Scientist: Which part of the target does this binder cover? The target is a YraN family protein from Marinicella, and the binder is a 63-residue minibinder.

Target sequence: MGTIHRWLRDCLAQISSRWGRSAQDLSQWAITSGQQAERAAELYLRRQGLSTLERNFNTPMGEIDLIMRQGEHLVFIEVKYRQQTDWASALETVTWAKQQRIIKAAKQYLQRHRQHQVLACRFDVLGIDCVDGCNQFKWVQHAFE
Starting binder sequence: RRFTEADVRAAERLVRRFRRLYRRARRLYNSPGGRDEPLIRLAYHRTKAAYESAQVLLDMVRE

Structure prediction before any mutation:
């Protein structure tokens, strides 16, 4: 067990220790609602180069959490948040019924925004798993069609 | 906004701390044989997650 292995273990301990204290010190940042999860997902995806077109697009037939643009792609995003997880991940797929609702809402969005119909459409899932007080972002592109 | 200047400084400190840890873990991960070492893989993925989480936090507090 060399100096590098000791540093790796100390590194992991630092993450758990410092993240927990700083989150408490920042008073209200903790993700405790779906709305906060959607905002965190949006900010994460903006750092990946996407731009926001719309939030919480609702229709009688379905809802979309985030609608964003990545180059020539129009990206419809479902956000999933897991407050507590051991080995579980945000790899769980969106149910068929939910996929159909998202697809229906996407068609209505395109009817209202014909200028975006030239873009290639994509359906993504952005998962957020909270592990040791730290949010892990898992972005699944082309999650369904 | 409800966030204070102290909140911004705290988020900035987290970003700097985790960036440093992430860059070192990434360097080890990308070195020959690094991806095959379970502890290096864990450190890389954990530091990456911490750094990304801190970046999002900083964005939120600056709004």
């Amino acid at each position: 067990m060399g100096t590098i292995h000791r540093w790796l273990r100390d590194c992991l301990a630092q993450i758990s220790s410092r993240w927990g204290r700083s989150a408490q010190d920042l008073s209200q940042w903790a993700i405790t609602s779906g709305q906060q999860a959607e905002r965190a997902a949006e900010l994460y995806l903006r750092r990946q180069g996407l731009s926001t077109l719309e939030r919480n697009f609702n229709t009688p037939m379905g809802e979309i959490d985030l609608i964003m643009r990545q180059g020539e792609h129009l990206v419809f995003i479902e956000v999933k948040y897991r407050q507590q997880t051991d080995w579980a991940s945000a790899l769980e797929t969106v149910t068929w019924a939910k996929q159909q609702r998202i697809i229906k809402a996407a068609k209505q969005y395109l009817q209202r925004h014909r200028q975006h119909q030239v873009l290639a459409c994509r359906f993504d899932v952005l998962g957020i798993d909270c592990v040791d007080g730290c949010n892990q972002f898992k972005w699944v592109q082309h999650a369904f069609e | 906004r409800r966030f204070t200047e102290a909140d911004v400084r705290a988020a900035e400190r987290l970003v700097r701390r985790f960036r440093r840890l992430y860059r070192r873990a990434r360097r080890l991960y990308n070195s020959p044989g690094g991806r095959d070492e379970p502890l290096i893989r864990l450190a890389y993925h954990r530091t990456k997650a911490a750094y990304e989480s801190a970046q999002v936090l900083l964005d939120m507090v600056r709004e």

Colleague: It covers a greasy, tryptophan-rich surface with charge around it. The target's first helix offers I4, W7, L8, C11, L12 and I15. W19 and W29 add two broad aromatic faces, a later helix brings R39, A40, L43, Y44 and R47, and a strand contributes C134 to F137. The binder answers with two helices. Helix 1 uses residues such as L14, F18 and L21, and helix 2 uses L39, L42, V56 and M60, with D59 and E63 forming salt bridges to the target's R47 and R39. All of this, the structures and the rankings alike, is predicted by a structure model, and no experiment has checked it.

Scientist: Trial 1 is D7S+A50P+E52G. What do those three residues do in the parent?

Colleague: In helix 1, D7 lies against the target's L26. In helix 2, A50 touches I15 and E52 touches Y44. The triple variant ranks far worse, so the parent stays. The model can't place the new residues with confidence, so there are no new contacts to read. A likely reason is that proline and glycine both tend to disrupt helices, and here they fall two residues apart in helix 2. The share due to D7S can't be separated.

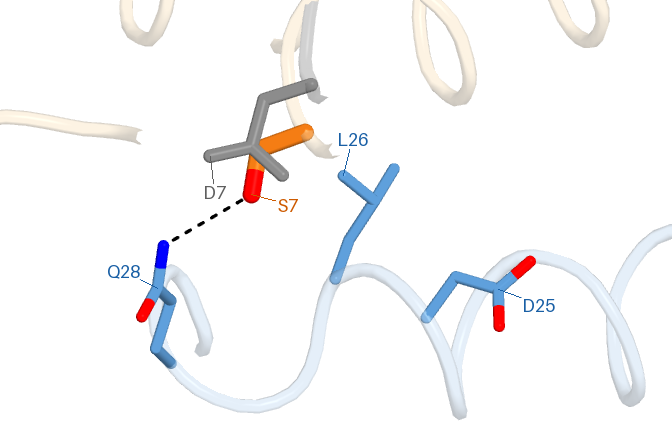
Close-up of D7S, with the old side chain in gray, the new one in orange and the target's D25, L26 and Q28 in blue. Throughout, dashed lines are the polar contacts of just the one model drawn; the text follows the consensus of the predictions, so the two can differ.

Scientist: Trial 2 is S53D+M60L, both in helix 2. What is there to begin with?

Colleague: S53 sits against the target's W19 and N135, and M60 against R39 and L43. This pair ranks better and becomes the new parent. D53 now hydrogen-bonds to N135, to both its backbone and its side chain, while L60 keeps L43 but loses R39. R17 also drops its hydrogen bond to Q14. The gain may come from the acid, which can accept hydrogen bonds from a polar partner like N135, but the two substitutions aren't tested apart.

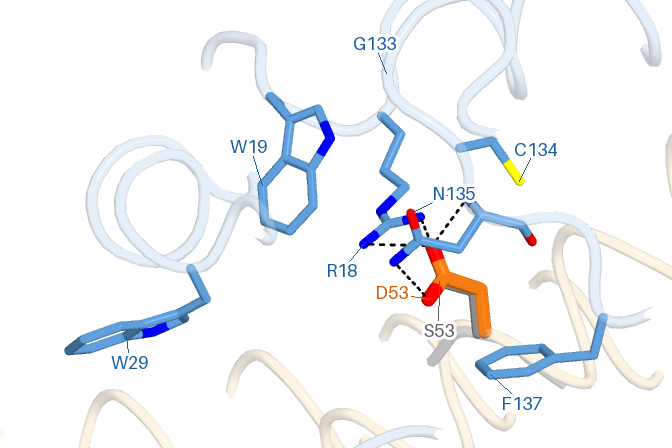
Close-up of S53D, with the target's R18, W19, W29, G133, C134, N135 and F137 drawn.

Scientist: Trial 3 is A43V+V61A, so one helix 2 residue grows and another shrinks. What do the old ones touch?

Colleague: Very little. A43 makes slight contact with the target's L8 and L12, and V61 with L26 and W29. The pair scores above the parent and is carried forward. V43 now rests firmly on L8, C11 and L12, while A61 has no lasting contact. Elsewhere F3 picks up Q28, D53 picks up W29, and A10 loses L26. The extra hydrophobic bulk of valine against a greasy patch probably helps, though V61A comes along with it.

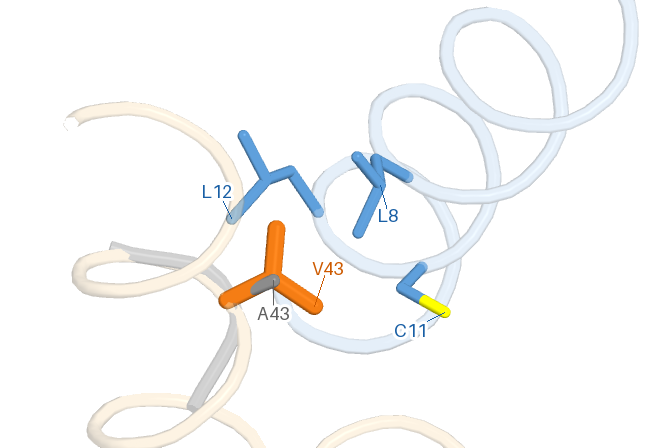
Close-up of A43V, with the target's L8, C11 and L12 drawn.

Scientist: In trial 4, R46A+D59G removes two charged side chains from helix 2. What do they hold?

Colleague: R46 lies along the target's L12 and I15 and forms a salt bridge with D132. D59 touches L43 and forms a salt bridge with R47. Without them, predicted affinity decreases sharply, and the parent stays. Neither new residue is placed with confidence. Losing two salt bridges at once could account for much of this, and glycine may also loosen the helix.

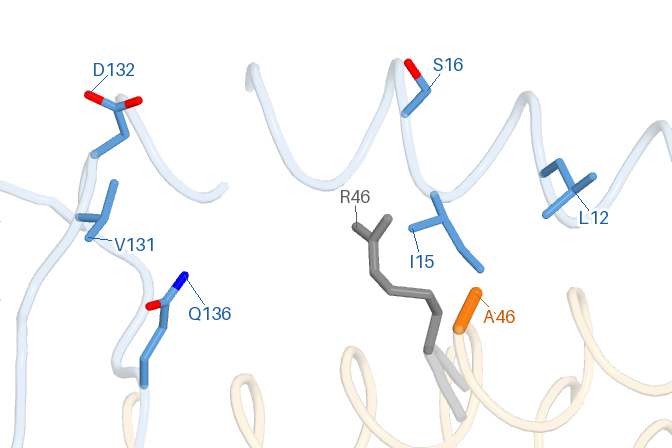
Close-up of R46A, with the target's L12, I15, S16, V131, D132 and Q136 drawn.

Scientist: Trial 5 is R17I+D59Y, which returns to position 59 and adds one in helix 1. Does R17 matter to the parent?

Colleague: It makes only slight contact with the target's Q14 and W19, whereas D59 still has L43 and the R47 salt bridge. The pair is predicted to be deleterious and is dropped. I17 now sits against R18, Y59 against R39, and the whole pose shifts, with R1 and F3 moving onto W29. Tyrosine carries no negative charge to pair with R47, which may be part of the cost.

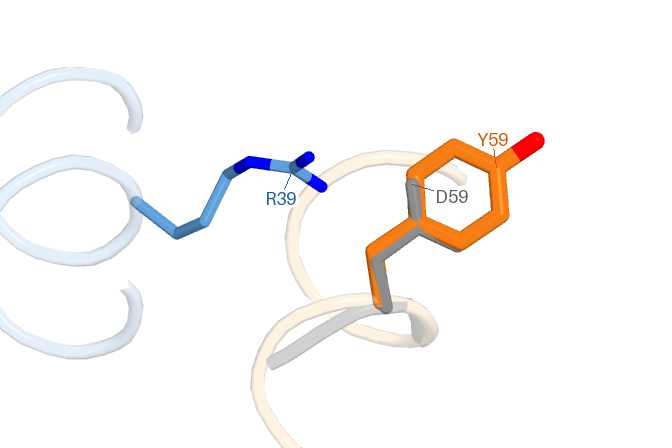
Close-up of D59Y, with the old binder laid onto the new pose and the target's R39 drawn.

Scientist: Trial 6 is R17N+L28M, both in helix 1. What does L28 contribute?

Colleague: L28 covers the target's I4 and W7, and R17 has the same slight contacts as before. The result is predicted to be neutral, level with the parent, which is kept. M28 still covers I4 and W7, and N17 touches nothing steadily. R46 loses its salt bridge with D132, apparently without a net penalty. Leucine and methionine are both hydrophobic and similar in size, which fits the even result.

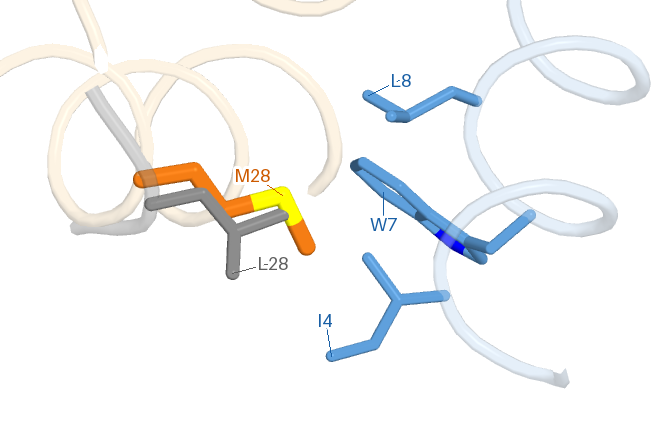
Close-up of L28M, with the target's I4, W7 and L8 drawn.

Scientist: Trial 7 is I40M+E63G. One is in helix 2 and the other in the tail, so what are their roles?

Colleague: I40 rests on the target's L8, and E63 forms a salt bridge with R39. The variant ranks worse than the parent and isn't kept. M40 still rests on L8, but G63 has only faint contact with S33, Q35 and Q36. The pose shifts too, and R46 lets go of I15. Glycine has no charge to offer R39, so the lost salt bridge is a plausible reason, though I40M isn't ruled out.

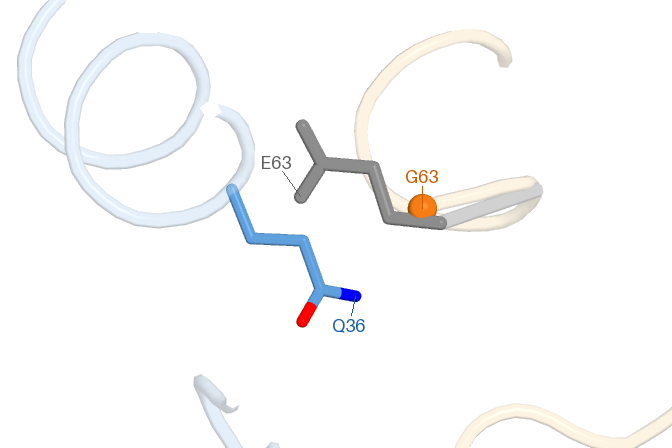
Close-up of E63G, with the old binder laid onto the new pose and the target's Q36 drawn.

Scientist: Trial 8 is A10L+L57K+L60M, which puts methionine back at position 60. What do the parent's residues touch?

Colleague: A10 in helix 1 has no steady contact. In helix 2, L57 covers the target's W29 and L60 covers L43. The trio is predicted to be beneficial and becomes the new parent. K57 lies across W19 and W29 and hydrogen-bonds to the backbone of G133. M60 reaches R39, A40 and L43, while L10 makes only slight contact with R18, W19 and W29. R2 also gains hydrogen bonds to the backbone of Q28 and A30, although R46 loses D132. Lysine's long chain can touch the tryptophans while its charged end finds a polar partner, but credit belongs to the three together.

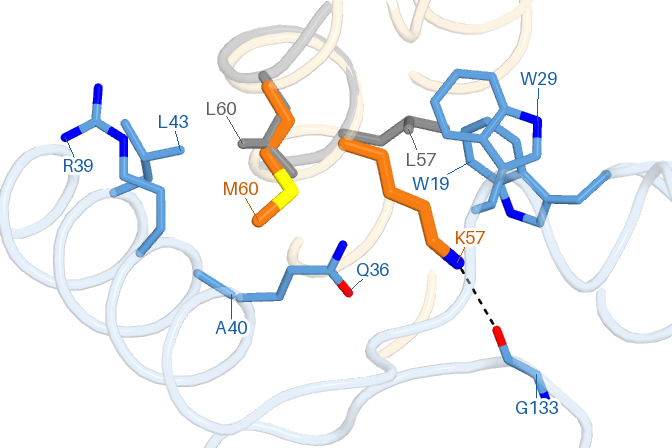
Close-up of L57K and L60M, with the target's W19, W29, Q36, R39, A40, L43 and G133 drawn.

Scientist: Trial 9 is D7S+A54V+V56M. What is at stake at those three positions now?

Colleague: D7 hydrogen-bonds to the target's Q28 and touches W29. A54 sits on W19, and V56 fills a pocket of A40, L43, Y44 and F137. This variant ranks far below the parent and is rejected. S7 keeps W29 but not the hydrogen bond, V54 stays on W19, and M56 trades L43 and Y44 for N135. R2 also loses its hydrogen bonds to Q28 and A30. The lost polar contacts and the poorer fit at 56 may both count, and nothing here separates them.

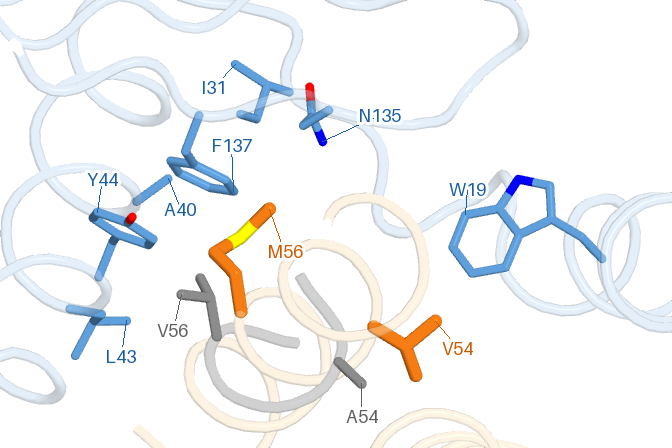
Close-up of V56M and A54V, with the target's W19, I31, A40, L43, Y44, N135 and F137 drawn.

Scientist: Trial 10 is F3N+A50L. What do F3 and A50 touch?

Colleague: F3, in the loop before helix 1, covers the target's Q28 and W29, and A50 touches I15. Predicted affinity decreases, so the parent stays. L50 keeps I15 and adds C134, but N3 loses all steady contact, and R2 drops its hydrogen bonds to Q28 and A30. A small polar side chain is a poor substitute for an aromatic ring beside tryptophan, which may outweigh whatever L50 adds.

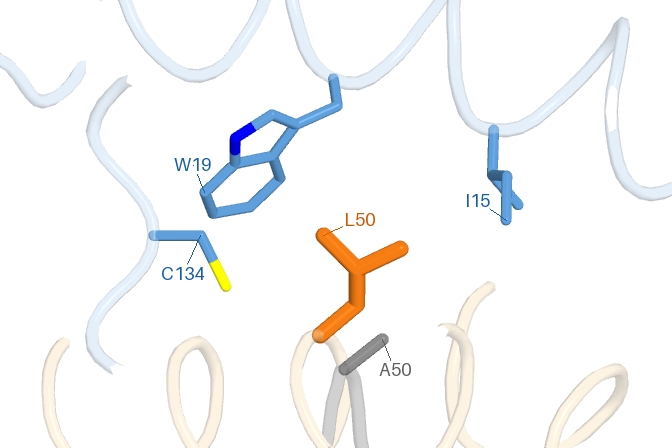
Close-up of A50L, with the target's I15, W19 and C134 drawn.

Scientist: Trial 11, L10I+A11K, changes two neighbors in helix 1. What do they do in the parent?

Colleague: L10 has slight contact with the target's R18, W19 and W29, and A11 sits against W19. The pair is predicted to be strongly deleterious, and the parent holds. I10 only grazes R21, K11 moves from W19 to W29, and R2's hydrogen bonds vanish again. Alanine's small size may be what suits position 11, but these contacts don't fully explain so large a drop.

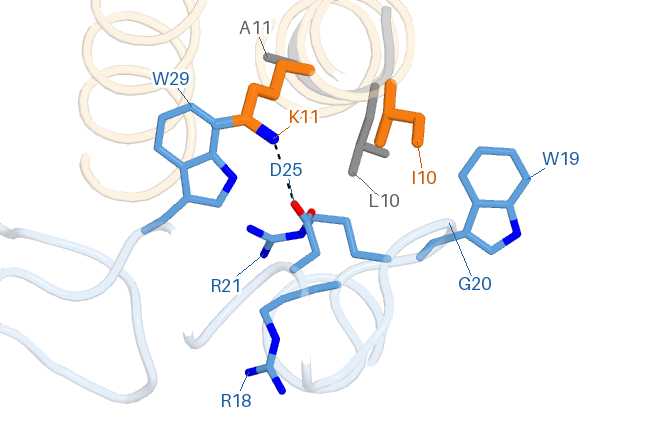
Close-up of L10I and A11K, with the target's R18, W19, G20, R21, D25 and W29 drawn.

Scientist: Trial 12 is D7N+M60F. D7 loses its charge and M60 becomes aromatic, so what could change?

Colleague: D7 has its hydrogen bond to the target's Q28 and its contact with W29, and M60 covers R39, A40 and L43. The variant scores below the parent and is set aside. Yet N7 and F60 keep every one of those contacts. What changes is elsewhere: R2 loses its hydrogen bonds, and the binder's R62 comes near R47, a like charge. That repulsion might cost a little, but the local contacts don't explain the result.

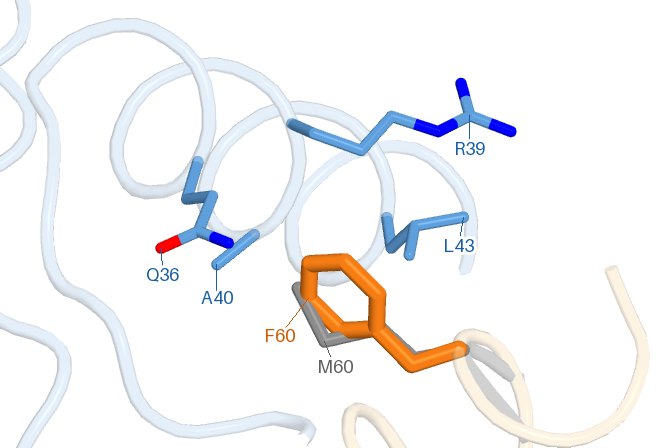
Close-up of M60F, with the target's Q36, R39, A40 and L43 drawn.

Scientist: Trial 13 is F3V+D53W. Could a tryptophan do more than D53 does?

Colleague: D53 touches the target's C134 and N135 and hydrogen-bonds to N135, while F3 covers Q28 and W29. The swap ranks worse, and the parent remains. W53 does touch more, reaching W19, I31, A40, C134, N135 and F137, but the hydrogen bonds to N135 are gone. V3 has no steady contact, and R2 lets go as well. More hydrophobic contact apparently doesn't repay the polar contacts and the aromatic ring that are lost.

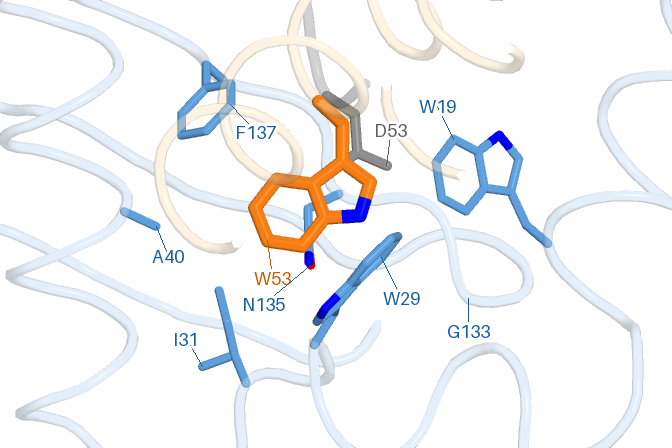
Close-up of D53W, with the target's W19, W29, I31, A40, G133, N135 and F137 drawn.

Scientist: Trial 14 is L39F+E52D, two conservative changes in helix 2. What do the originals hold?

Colleague: L39 rests on the target's H5 and L8, and E52 touches Y44. Predicted affinity is essentially unchanged, so the parent is kept. F39 and D52 hold the same residues, though L21 loses W7, I40 loses L8 and L42 loses L12. Each substitution keeps the character of the original, hydrophobic at 39 and acidic at 52, which fits a level result.

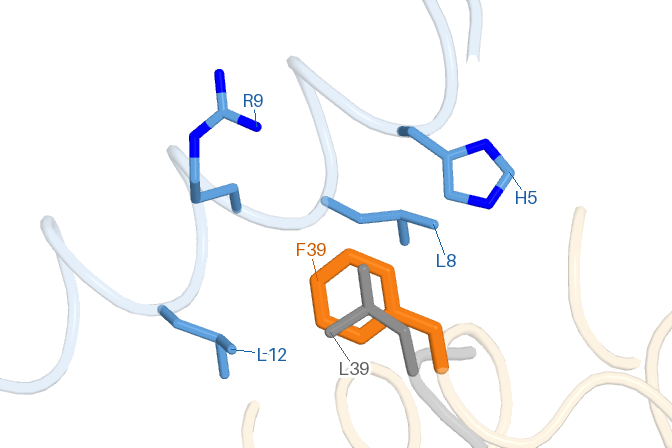
Close-up of L39F, with the target's H5, L8, R9 and L12 drawn.

Scientist: Trial 15 is R24K+K57E+M60Y. Which contacts does it put at risk?

Colleague: R24 in helix 1 covers the target's W7. K57 spans W19 and W29 and hydrogen-bonds to the backbone of G133, and M60 has R39, A40 and L43. The triple variant ranks far worse and goes no further. None of the new residues is placed with confidence. K57E reverses a charge, so it is a reasonable suspect, but three changes at once leave the cause open.

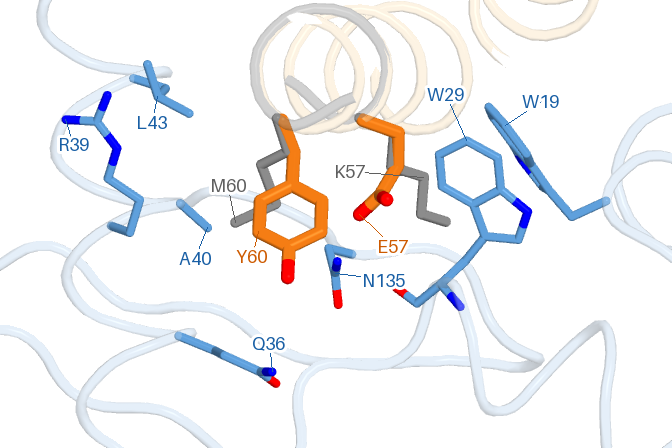
Close-up of K57E and M60Y, with the variant laid onto the earlier design's pose and the target's W19, W29, Q36, R39, A40, L43 and N135 drawn.

Scientist: Trial 16 is A11M+R46M, one methionine in each helix. What do they replace?

Colleague: A11 sits against the target's W19, and R46 against L12, its salt bridge with D132 already gone. The pair is predicted to be deleterious, so the parent stands. M46 still covers L12, M11 moves from W19 to W29, and R2's hydrogen bonds disappear. As with the lysine tried at 11, a longer side chain seems to leave W19, perhaps because there is little room for it.

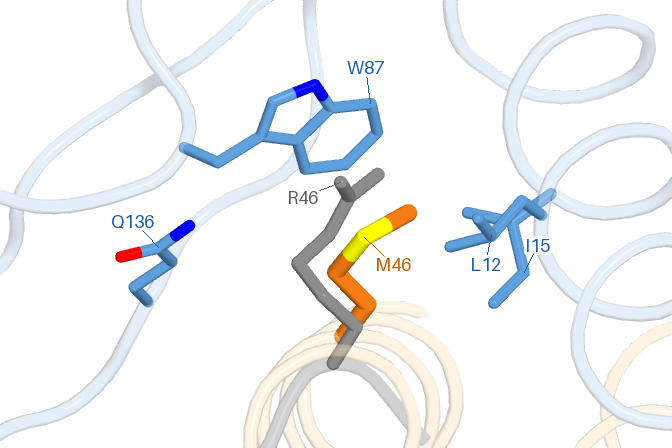
Close-up of R46M, with the target's L12, I15, W87 and Q136 drawn.

Scientist: Trial 17 is L21E+K57L, which returns position 57 to leucine. What does L21 do?

Colleague: L21 in helix 1 covers the target's W7, C11 and Q14, and K57 has both tryptophans and the G133 backbone. The variant ranks worse and isn't adopted. E21 keeps only C11, while L57 holds L26 and W29 but loses W19 and the hydrogen bond. R2's hydrogen bonds go too. A charged acid suits a greasy patch poorly, and leucine can't replace lysine's polar contact, so either change could contribute.

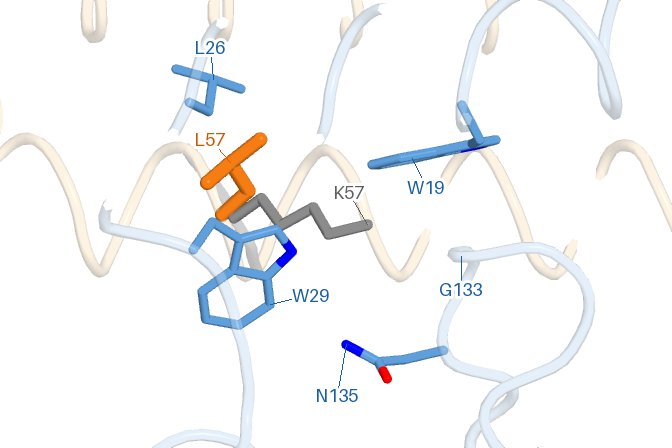
Close-up of K57L, with the target's W19, L26, W29, G133 and N135 drawn.

Scientist: Which design comes out on top, then?

Colleague: The parent set in trial 8. It ranks far better than the start, and it differs by A10L, A43V, S53D, L57K and V61A, since position 60 is methionine again.

Final binder sequence: RRFTEADVRLAERLVRRFRRLYRRARRLYNSPGGRDEPLIRLVYHRTKAAYEDAQVKLDMARE

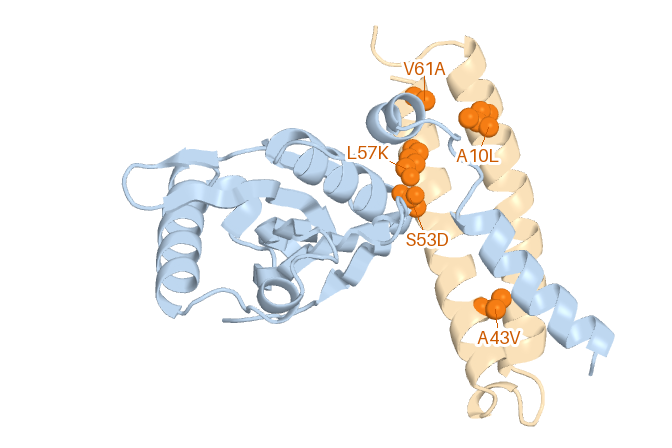
The whole final complex, with the target in pale blue, the binder in pale orange and the side chains that differ from the start as orange spheres.

Scientist: What does this target want from a binder?

Colleague: The predictions favor a hydrophobic core along the target's first helix. L21, L28, L39, I40, L42 and V43 cover W7, L8, C11 and L12 there. Leucine-to-methionine at 28 and leucine-to-phenylalanine at 39 look tolerable, while an acid at 21 appears in a worse variant. V56 fits the A40, L43, Y44 and F137 pocket, and position 60 favors leucine or methionine over the aromatics tried.

Around the two exposed tryptophans, the predictions favor F3 on W29, small alanines at 11 and 54 on W19, and a lysine at 57 that touches both and reaches the G133 backbone.

At the polar edge, they favor aspartate at 53 for N135, and acids at 59 and 63 for R47 and R39. D7 pairs with Q28, and both replacements tried there sit in worse variants. R2's hydrogen bonds to Q28 and A30 vanish in many of the worse variants, a useful warning sign, though not a proven cause.

What to avoid is proline or glycine within helix 2, loss of the acids that face arginines, and bulk added at 11. R17 seems free to change. Most of these lessons come from substitutions made together, so each is best treated as a lead to test singly.